# Mutating a minibinder against an excisionase-family DNA binding domain

Target, an excisionase-family DNA binding domain from Mycobacteriaceae: MTVTKNPAIEADPDELLGTDVIAAEMGVCTETVRRRIRNNELRAVKLGGEFRVRRRWVNEYIDSSLVVA

Starting binder: DDDDDDDEDKRMKYGMIAVYLARRAMKAIKKGDLKYLKLFVSTYKFMKKNGYINEDDDDDDDDFVRLQKNMKRAMKYFKKVFGKKFSDMLDKQ

Backbone model:
């Protein structure tokens, strides 16, 4: 009965996200997200004194952290 | 080598990742996709093996305590939805 199949692309992988959005998704404060950026673990660009992160960069951070040999 | 400061950073890193995966898993389960749930389970087991799960800190001042609470909440949700199937995922692999 349930035939709810969204297309493969639900989120824009090039959408720029604020650190507050990412922090909320990860359950931490924004300072923790900023630390990951400053450590070059999470890719970001700085626009007007504020970090912005593309969705695909969040996914890459997750994937690279979860690579289990 | 150094002190255990690298362990603290890894606890925070994997805790963030686990919560992110748990939240994605909750959405994906509604669509019948268990990919993120399996990733969450693998991450949680890795953290437990390495001592990155701490149940004694009840202080809310720390992001680590917040991450532990969020992981606990996610564990409770997955147990409620999947019952034995979730317990089996935790015991295997």
């Amino acid at each position: 009965m349930t035939v709810t199949k969204n297309p493969a692309i639900e989120a824009d992988p090039d959408e720029l996200l604020g650190t507050d959005v990412i922090a909320a998704e990860m359950g931490v404060c924004t300072e923790t997200v900023r630390r990951r950026i400053r450590n070059n673990e999470l890719r970001a660009v700085k626009l007007g004194g504020e970090f912005r992160v593309r969705r695909r960069w969040v996914n890459e951070y997750i994937d690279s952290s979860l690579v289990v040999a | 080598d150094d002190d255990d400061d690298d362990d603290e950073d890894k606890r925070m890193k994997y805790g963030m990742i686990a919560v992110y995966l748990a939240r994605r898993a909750m959405k994906a389960i509604k669509k019948g996709d268990l990919k993120y749930l399996k990733l969450f389970v693998s991450t949680y087991k890795f953290m437990k093996k390495n001592g990155y799960i701490n149940e004694d800190d009840d202080d809310d001042d720390d992001d680590f305590v917040r991450l532990q609470k969020n992981m606990k909440r996610a564990m409770k949700y997955f147990k409620k939805v999947f019952g034995k199937k979730f317990s089996d995922m935790l015991d295997k692999q």

All structures and binding effects here are computed predictions, not experimental measurements.

## Step 1: I17V and L67Q

With I17V and L67Q, predicted binding improves greatly. In the binder's first helix, I17 lies against target Y61 and I62; the shorter valine keeps only I62. In the third helix, glutamine covers target G27 and V28 as leucine did. Binder Y14 and F46 now reach target V67, and binder D9 gains a backbone hydrogen bond to target R36, suggesting better seating overall. Neither mutation can be credited alone. This design becomes the template, the best so far, on which further mutations are made.

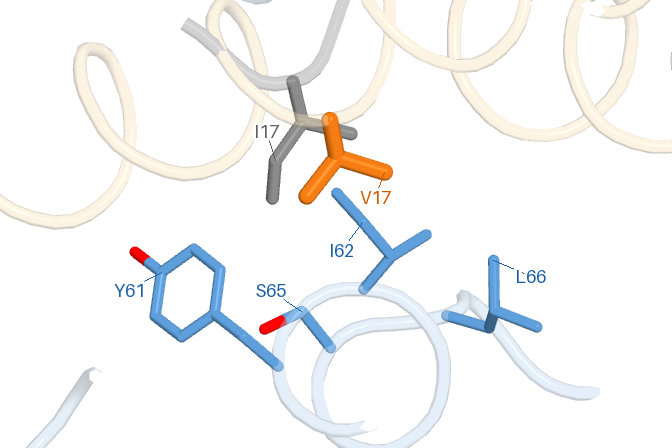
I17V near target Y61, I62, S65 and L66, with the old side chain gray, the new one orange and target residues blue. Each close-up shows one of several predicted models, with close polar atoms joined by dashes; the text follows the consensus of the predictions, so the two can differ.

## Step 2: K27L, K30Y and R66F

Carrying K27L, K30Y and R66F, the binder is predicted to be far weaker than the template, and it cannot be placed reliably. The two first-helix lysines have no lasting target contact, whereas third-helix R66 rests on target G27 and V28. A rigid ring may suit that spot less than flexible arginine does.

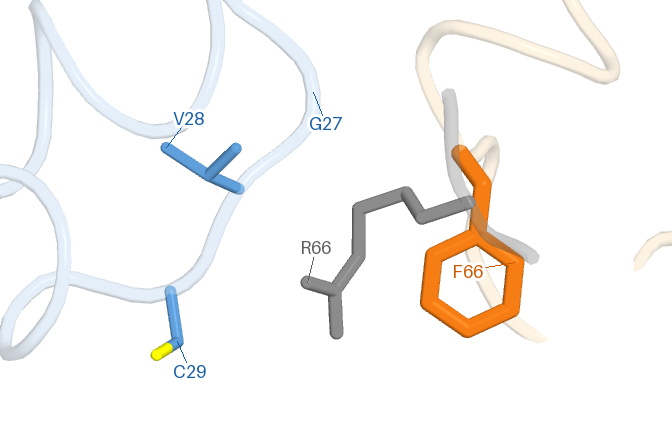
R66F near target G27, V28 and C29, overlaid on the template's pose.

## Step 3: V17M and V19A

It seems that V17M and V19A are highly unfavorable to predicted binding. Methionine extends beyond target I62 to S65 and L66, while alanine still touches target M26. Binder Q67 gains a hydrogen bond to the M26 backbone, but binder Y14 loses target V67. The longer residue 17 may disturb its neighbors, or alanine may cover M26 too thinly.

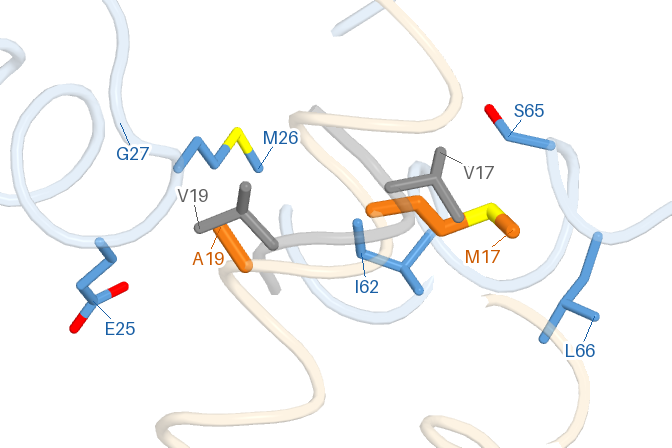
V17M and V19A near target E25, M26, G27, I62, S65 and L66.

## Step 4: Y20R, D63N and Q67S

With Y20R, D63N and Q67S, modelled binding suffers badly, and no dependable pose emerges. The template's Y20 nestles among target E25, M26, V58 and I62 and hydrogen-bonds to R55 and N59. Arginine lacks its ring and brings positive charge toward R55. In the third helix, asparagine may weaken D63's hydrogen bonds to target T32 and the C29 backbone, and serine offers less reach than Q67.

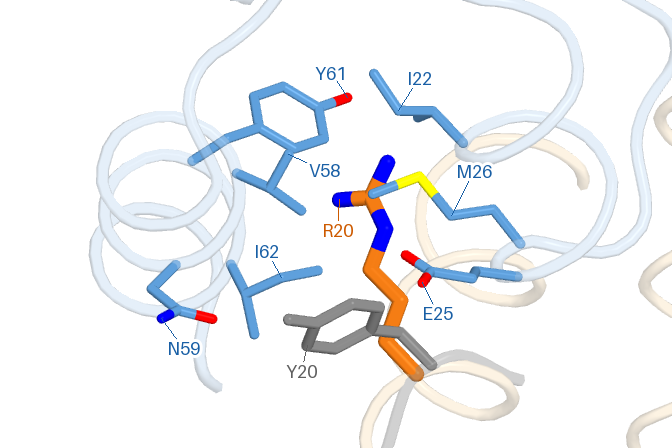
Y20R near target M26, V58, N59 and I62, overlaid on the template's pose.

## Step 5: D9A, R23I and R66H

Carrying D9A, R23I and R66H, the binder is expected to be weaker than the template. Alanine gives up D9's salt bridge and backbone hydrogen bond to target R36. Isoleucine still meets target E25, but without arginine's complementary charge. H66 only grazes target G27 and leaves V28, and binder M12 loses target T32. Any of these losses could contribute.

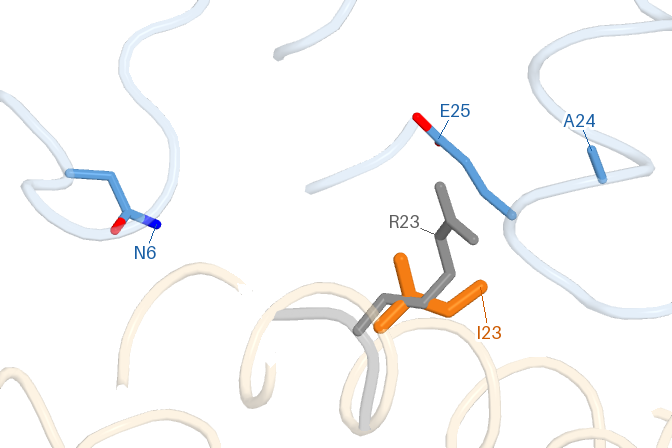
R23I near target N6, A24 and E25.

## Step 6: M12E and Y14E

These first-helix mutations, M12E and Y14E, appear unfavorable to predicted binding. E12 keeps target T32 and adds salt bridges to R35 and R36, but E14 abandons target V67. The pose shifts: binder K13 pairs with target E41 while approaching the like-charged R36, binder M16 loses R36, and binder F46 loses V67. The new charge pairs apparently cannot repay the lost packing.

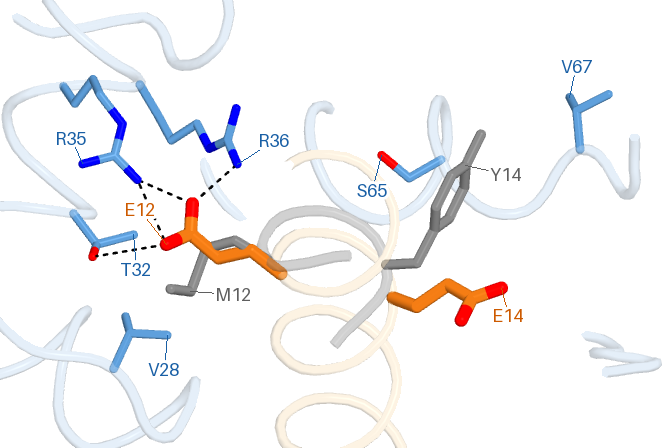
M12E and Y14E near target T32, R35, R36 and V67.

## Step 7: V19A and Y20R

With V19A and Y20R, predicted binding falls sharply, leaving the binder's placement uncertain. In the template, both positions press on target M26, so this pair strips hydrophobic cover from one patch. Each mutation has now appeared in another much weaker variant, but never alone.

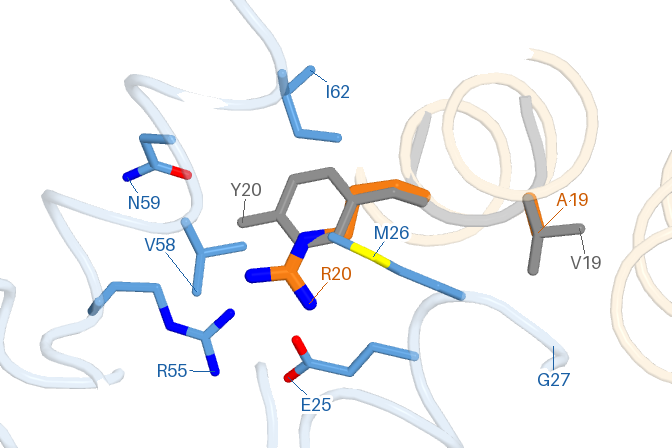
V19A and Y20R near target M26, R55, V58, N59 and I62, overlaid on the template's pose.

## Step 8: M16L and F46W

Carrying M16L and F46W, the binder is probably far weaker, and the model finds no convincing pose. Binder M16 fits among target M26, V28 and R36, while F46, on the second helix, meets target V67. Both replacements stay hydrophobic, so shape is the likelier problem: leucine branches where methionine is slender, and tryptophan is bulkier than phenylalanine.

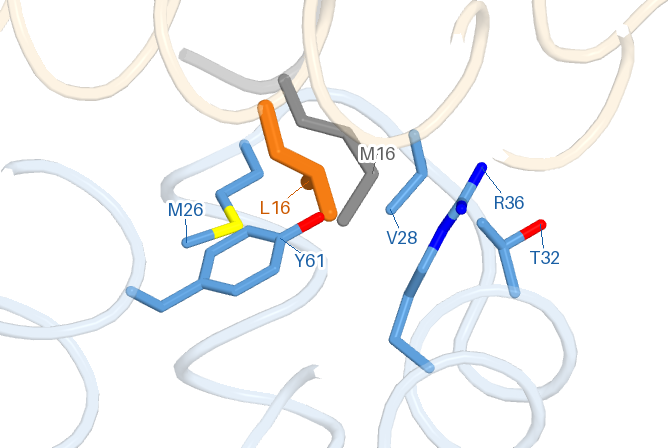
M16L near target M26, V28, T32, R36 and Y61, overlaid on the template's pose.

## Step 9: M16T, R66F and Q67S

It seems that M16T, R66F and Q67S together are very unfavorable to modelled binding, with no trustworthy pose. All three original residues touch target V28. Threonine and serine are shorter and phenylalanine is stiffer, so the binder may no longer wrap around that target loop.

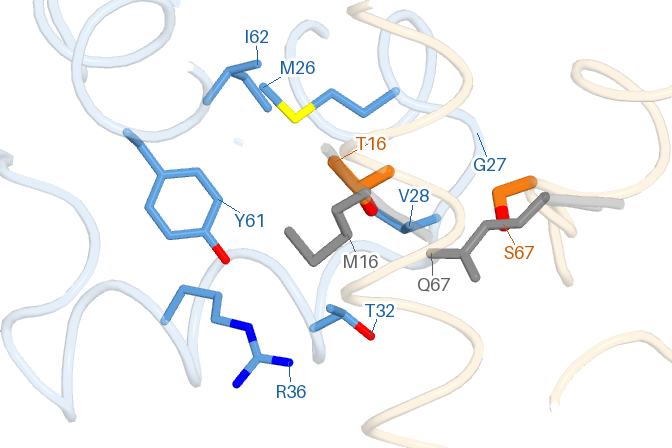
M16T and Q67S near target M26, G27, V28, T32 and R36.

## Step 10: V17I, Y20K and Q67M

With V17I, Y20K and Q67M, predicted binding suffers severely, and the pose is unresolved. Isoleucine restores the starting residue beside target I62, and methionine removes the polar amide beside target G27 and V28. Lysine, like arginine, lacks Y20's ring for packing on target M26 and V58, a plausible shared cause.

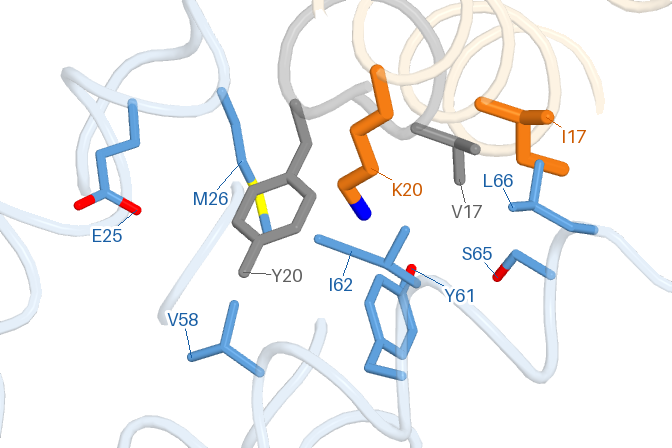
Y20K and V17I near target E25, M26, V58, Y61 and I62.

## Step 11: V17Q and Q67E

Carrying V17Q and Q67E, the binder is expected to be much weaker, with no settled position on the target. Q17 would set a polar group against hydrophobic target I62. E67 would put negative charge near the backbone carbonyls around target G27, without glutamine's ability to donate hydrogen bonds. Either mismatch could matter.

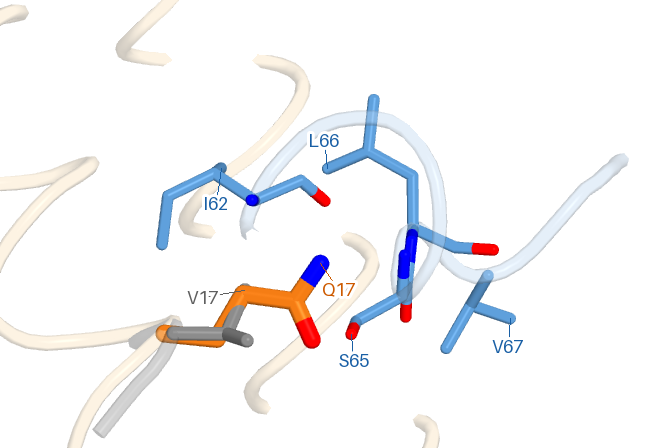
V17Q near target I62, S65, L66 and V67, overlaid on the template's pose.

## Step 12: D2N, M12I and F64I

It seems that D2N, M12I and F64I are favorable to predicted binding. Binder positions 2, in a loop, and 64, in the third helix, make no persistent target contact before or after. I12 trades methionine's packing on target T32 for light touches on V28, T32 and R36. Binder Q67 gains a hydrogen bond to the target M26 backbone, but that also appeared in step 3, so the contacts do not fully explain the gain. This design becomes the template.

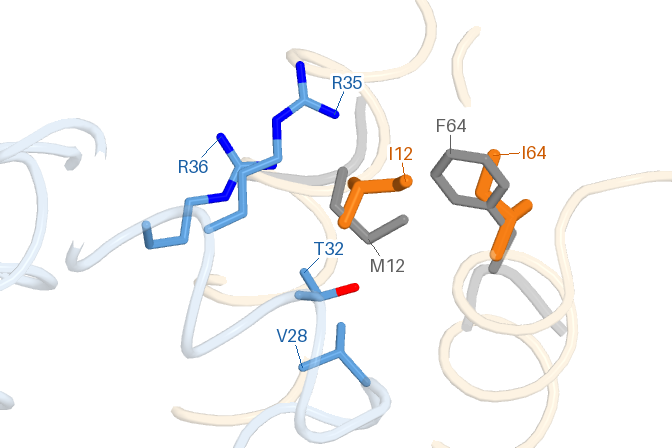
M12I and F64I, with target V28, T32, R35 and R36.

## Step 13: D62P, K72R and M75I

With D62P, K72R and M75I, predicted binding is essentially unaffected. None of these third-helix positions holds a target contact in either form, which may explain the tolerance. Binder R23 gains a hydrogen bond to the target A24 backbone without evident benefit. The template stays.

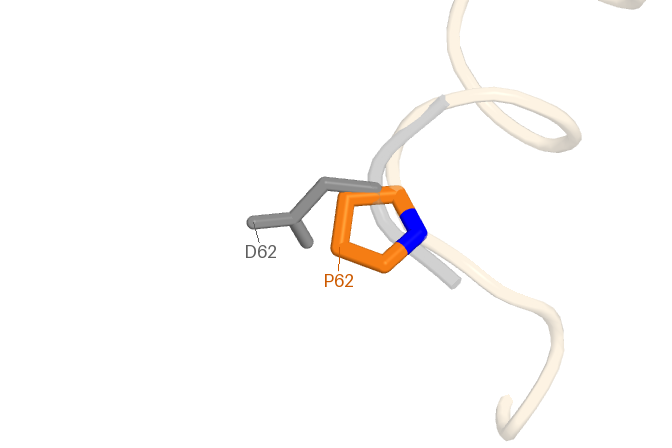
D62P, with no target residue close enough to draw.

## Step 14: D5E, R23K and N70I

Carrying D5E, R23K and N70I, the binder is predicted to be about as strong as the template, which is retained. Loop position 5 stays out of contact, and position 70 only brushes target G27 either way. K23 keeps the positive charge but exchanges packing on target E25 for a hydrogen bond to the A24 backbone. Binder R66 adds one to the target G27 backbone.

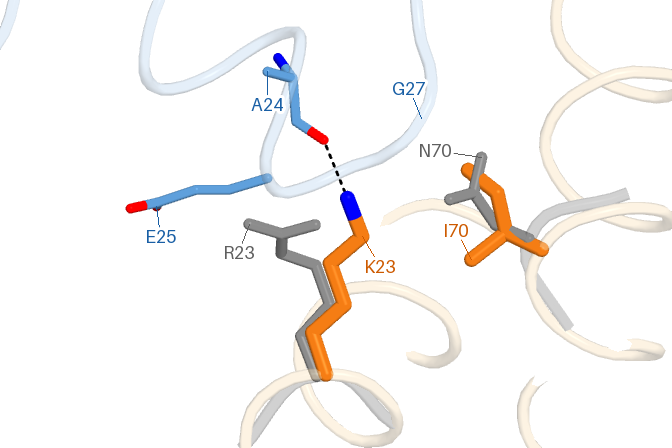
R23K and N70I near target A24, E25 and G27.

## Step 15: D60E and N70I

D60E and N70I appear inconsequential for modelled binding and are not carried forward. Loop position 60 remains off the interface, and I70 again skims target G27. Binder R66's hydrogen bond to the G27 backbone returns, showing that an extra bond need not improve the prediction.

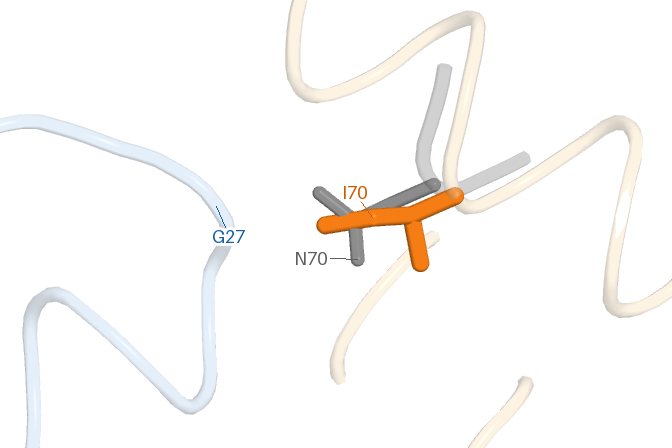
N70I near target G27.

## Step 16: D9L and K13L

With D9L and K13L, predicted binding suffers heavily, and no reliable pose is found. In this template, D9 forms salt bridges with target R35 and R36, and K13 lies against target S65. Leucine cannot pair with arginine's charge. Together with step 5, this suggests that the aspartate matters, although it is never changed alone.

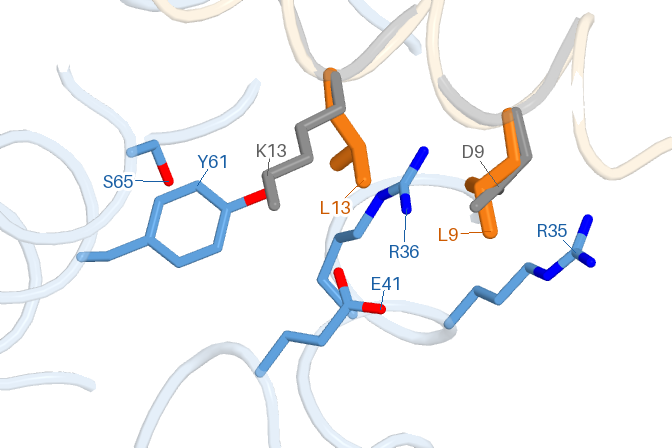
D9L and K13L near target R35, R36, E41, Y61 and S65, overlaid on the template's pose.

## The resulting design

The best design comes from step 12 and carries D2N, M12I, I17V, F64I and L67Q. It has a confidently modelled interface and is predicted to bind far better than the start.

Final binder: DNDDDDDEDKRIKYGMVAVYLARRAMKAIKKGDLKYLKLFVSTYKFMKKNGYINEDDDDDDDDIVRQQKNMKRAMKYFKKVFGKKFSDMLDKQ

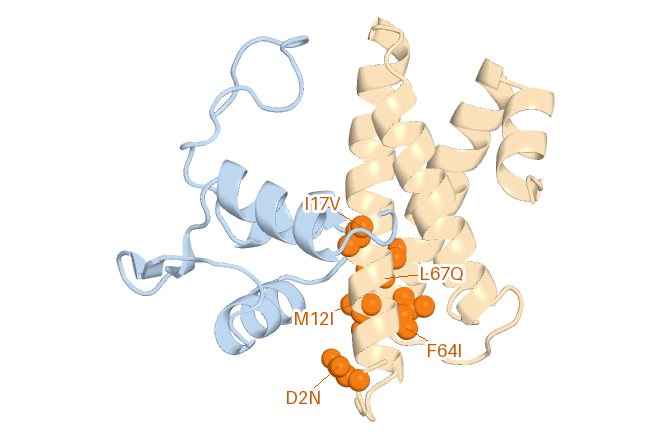
The final complex, with the target pale blue, the binder pale orange and side chains that differ from the start as orange spheres.

## What this target wants from a binder

Because the mutations come in groups, these preferences are inferences. On the binder's first helix, the predictions favor a hydrophobic face: slender M16 against target M26 and V28, compact V17 against I62, and V19 against M26. Y20 supplies both a ring for target M26, V58 and I62 and hydrogen bonds to R55 and N59. Aromatic Y14 and F46 cover target V67.

Around this core, the predictions favor acidic D9 facing target R35 and R36, and a positive residue at 23 near target E25. On the third helix, D63 hydrogen-bonds to target T32 and the C29 backbone. Long, polar R66 and Q67 lie over target G27 and V28, with Q67 bonding to the M26 backbone.

The predictions argue against charged replacements for Y14 or Y20, larger residues at 17, rings at 66, and losing D9's charge. They also disfavor new salt bridges bought at the expense of packing. Conservative changes away from the interface are generally tolerated.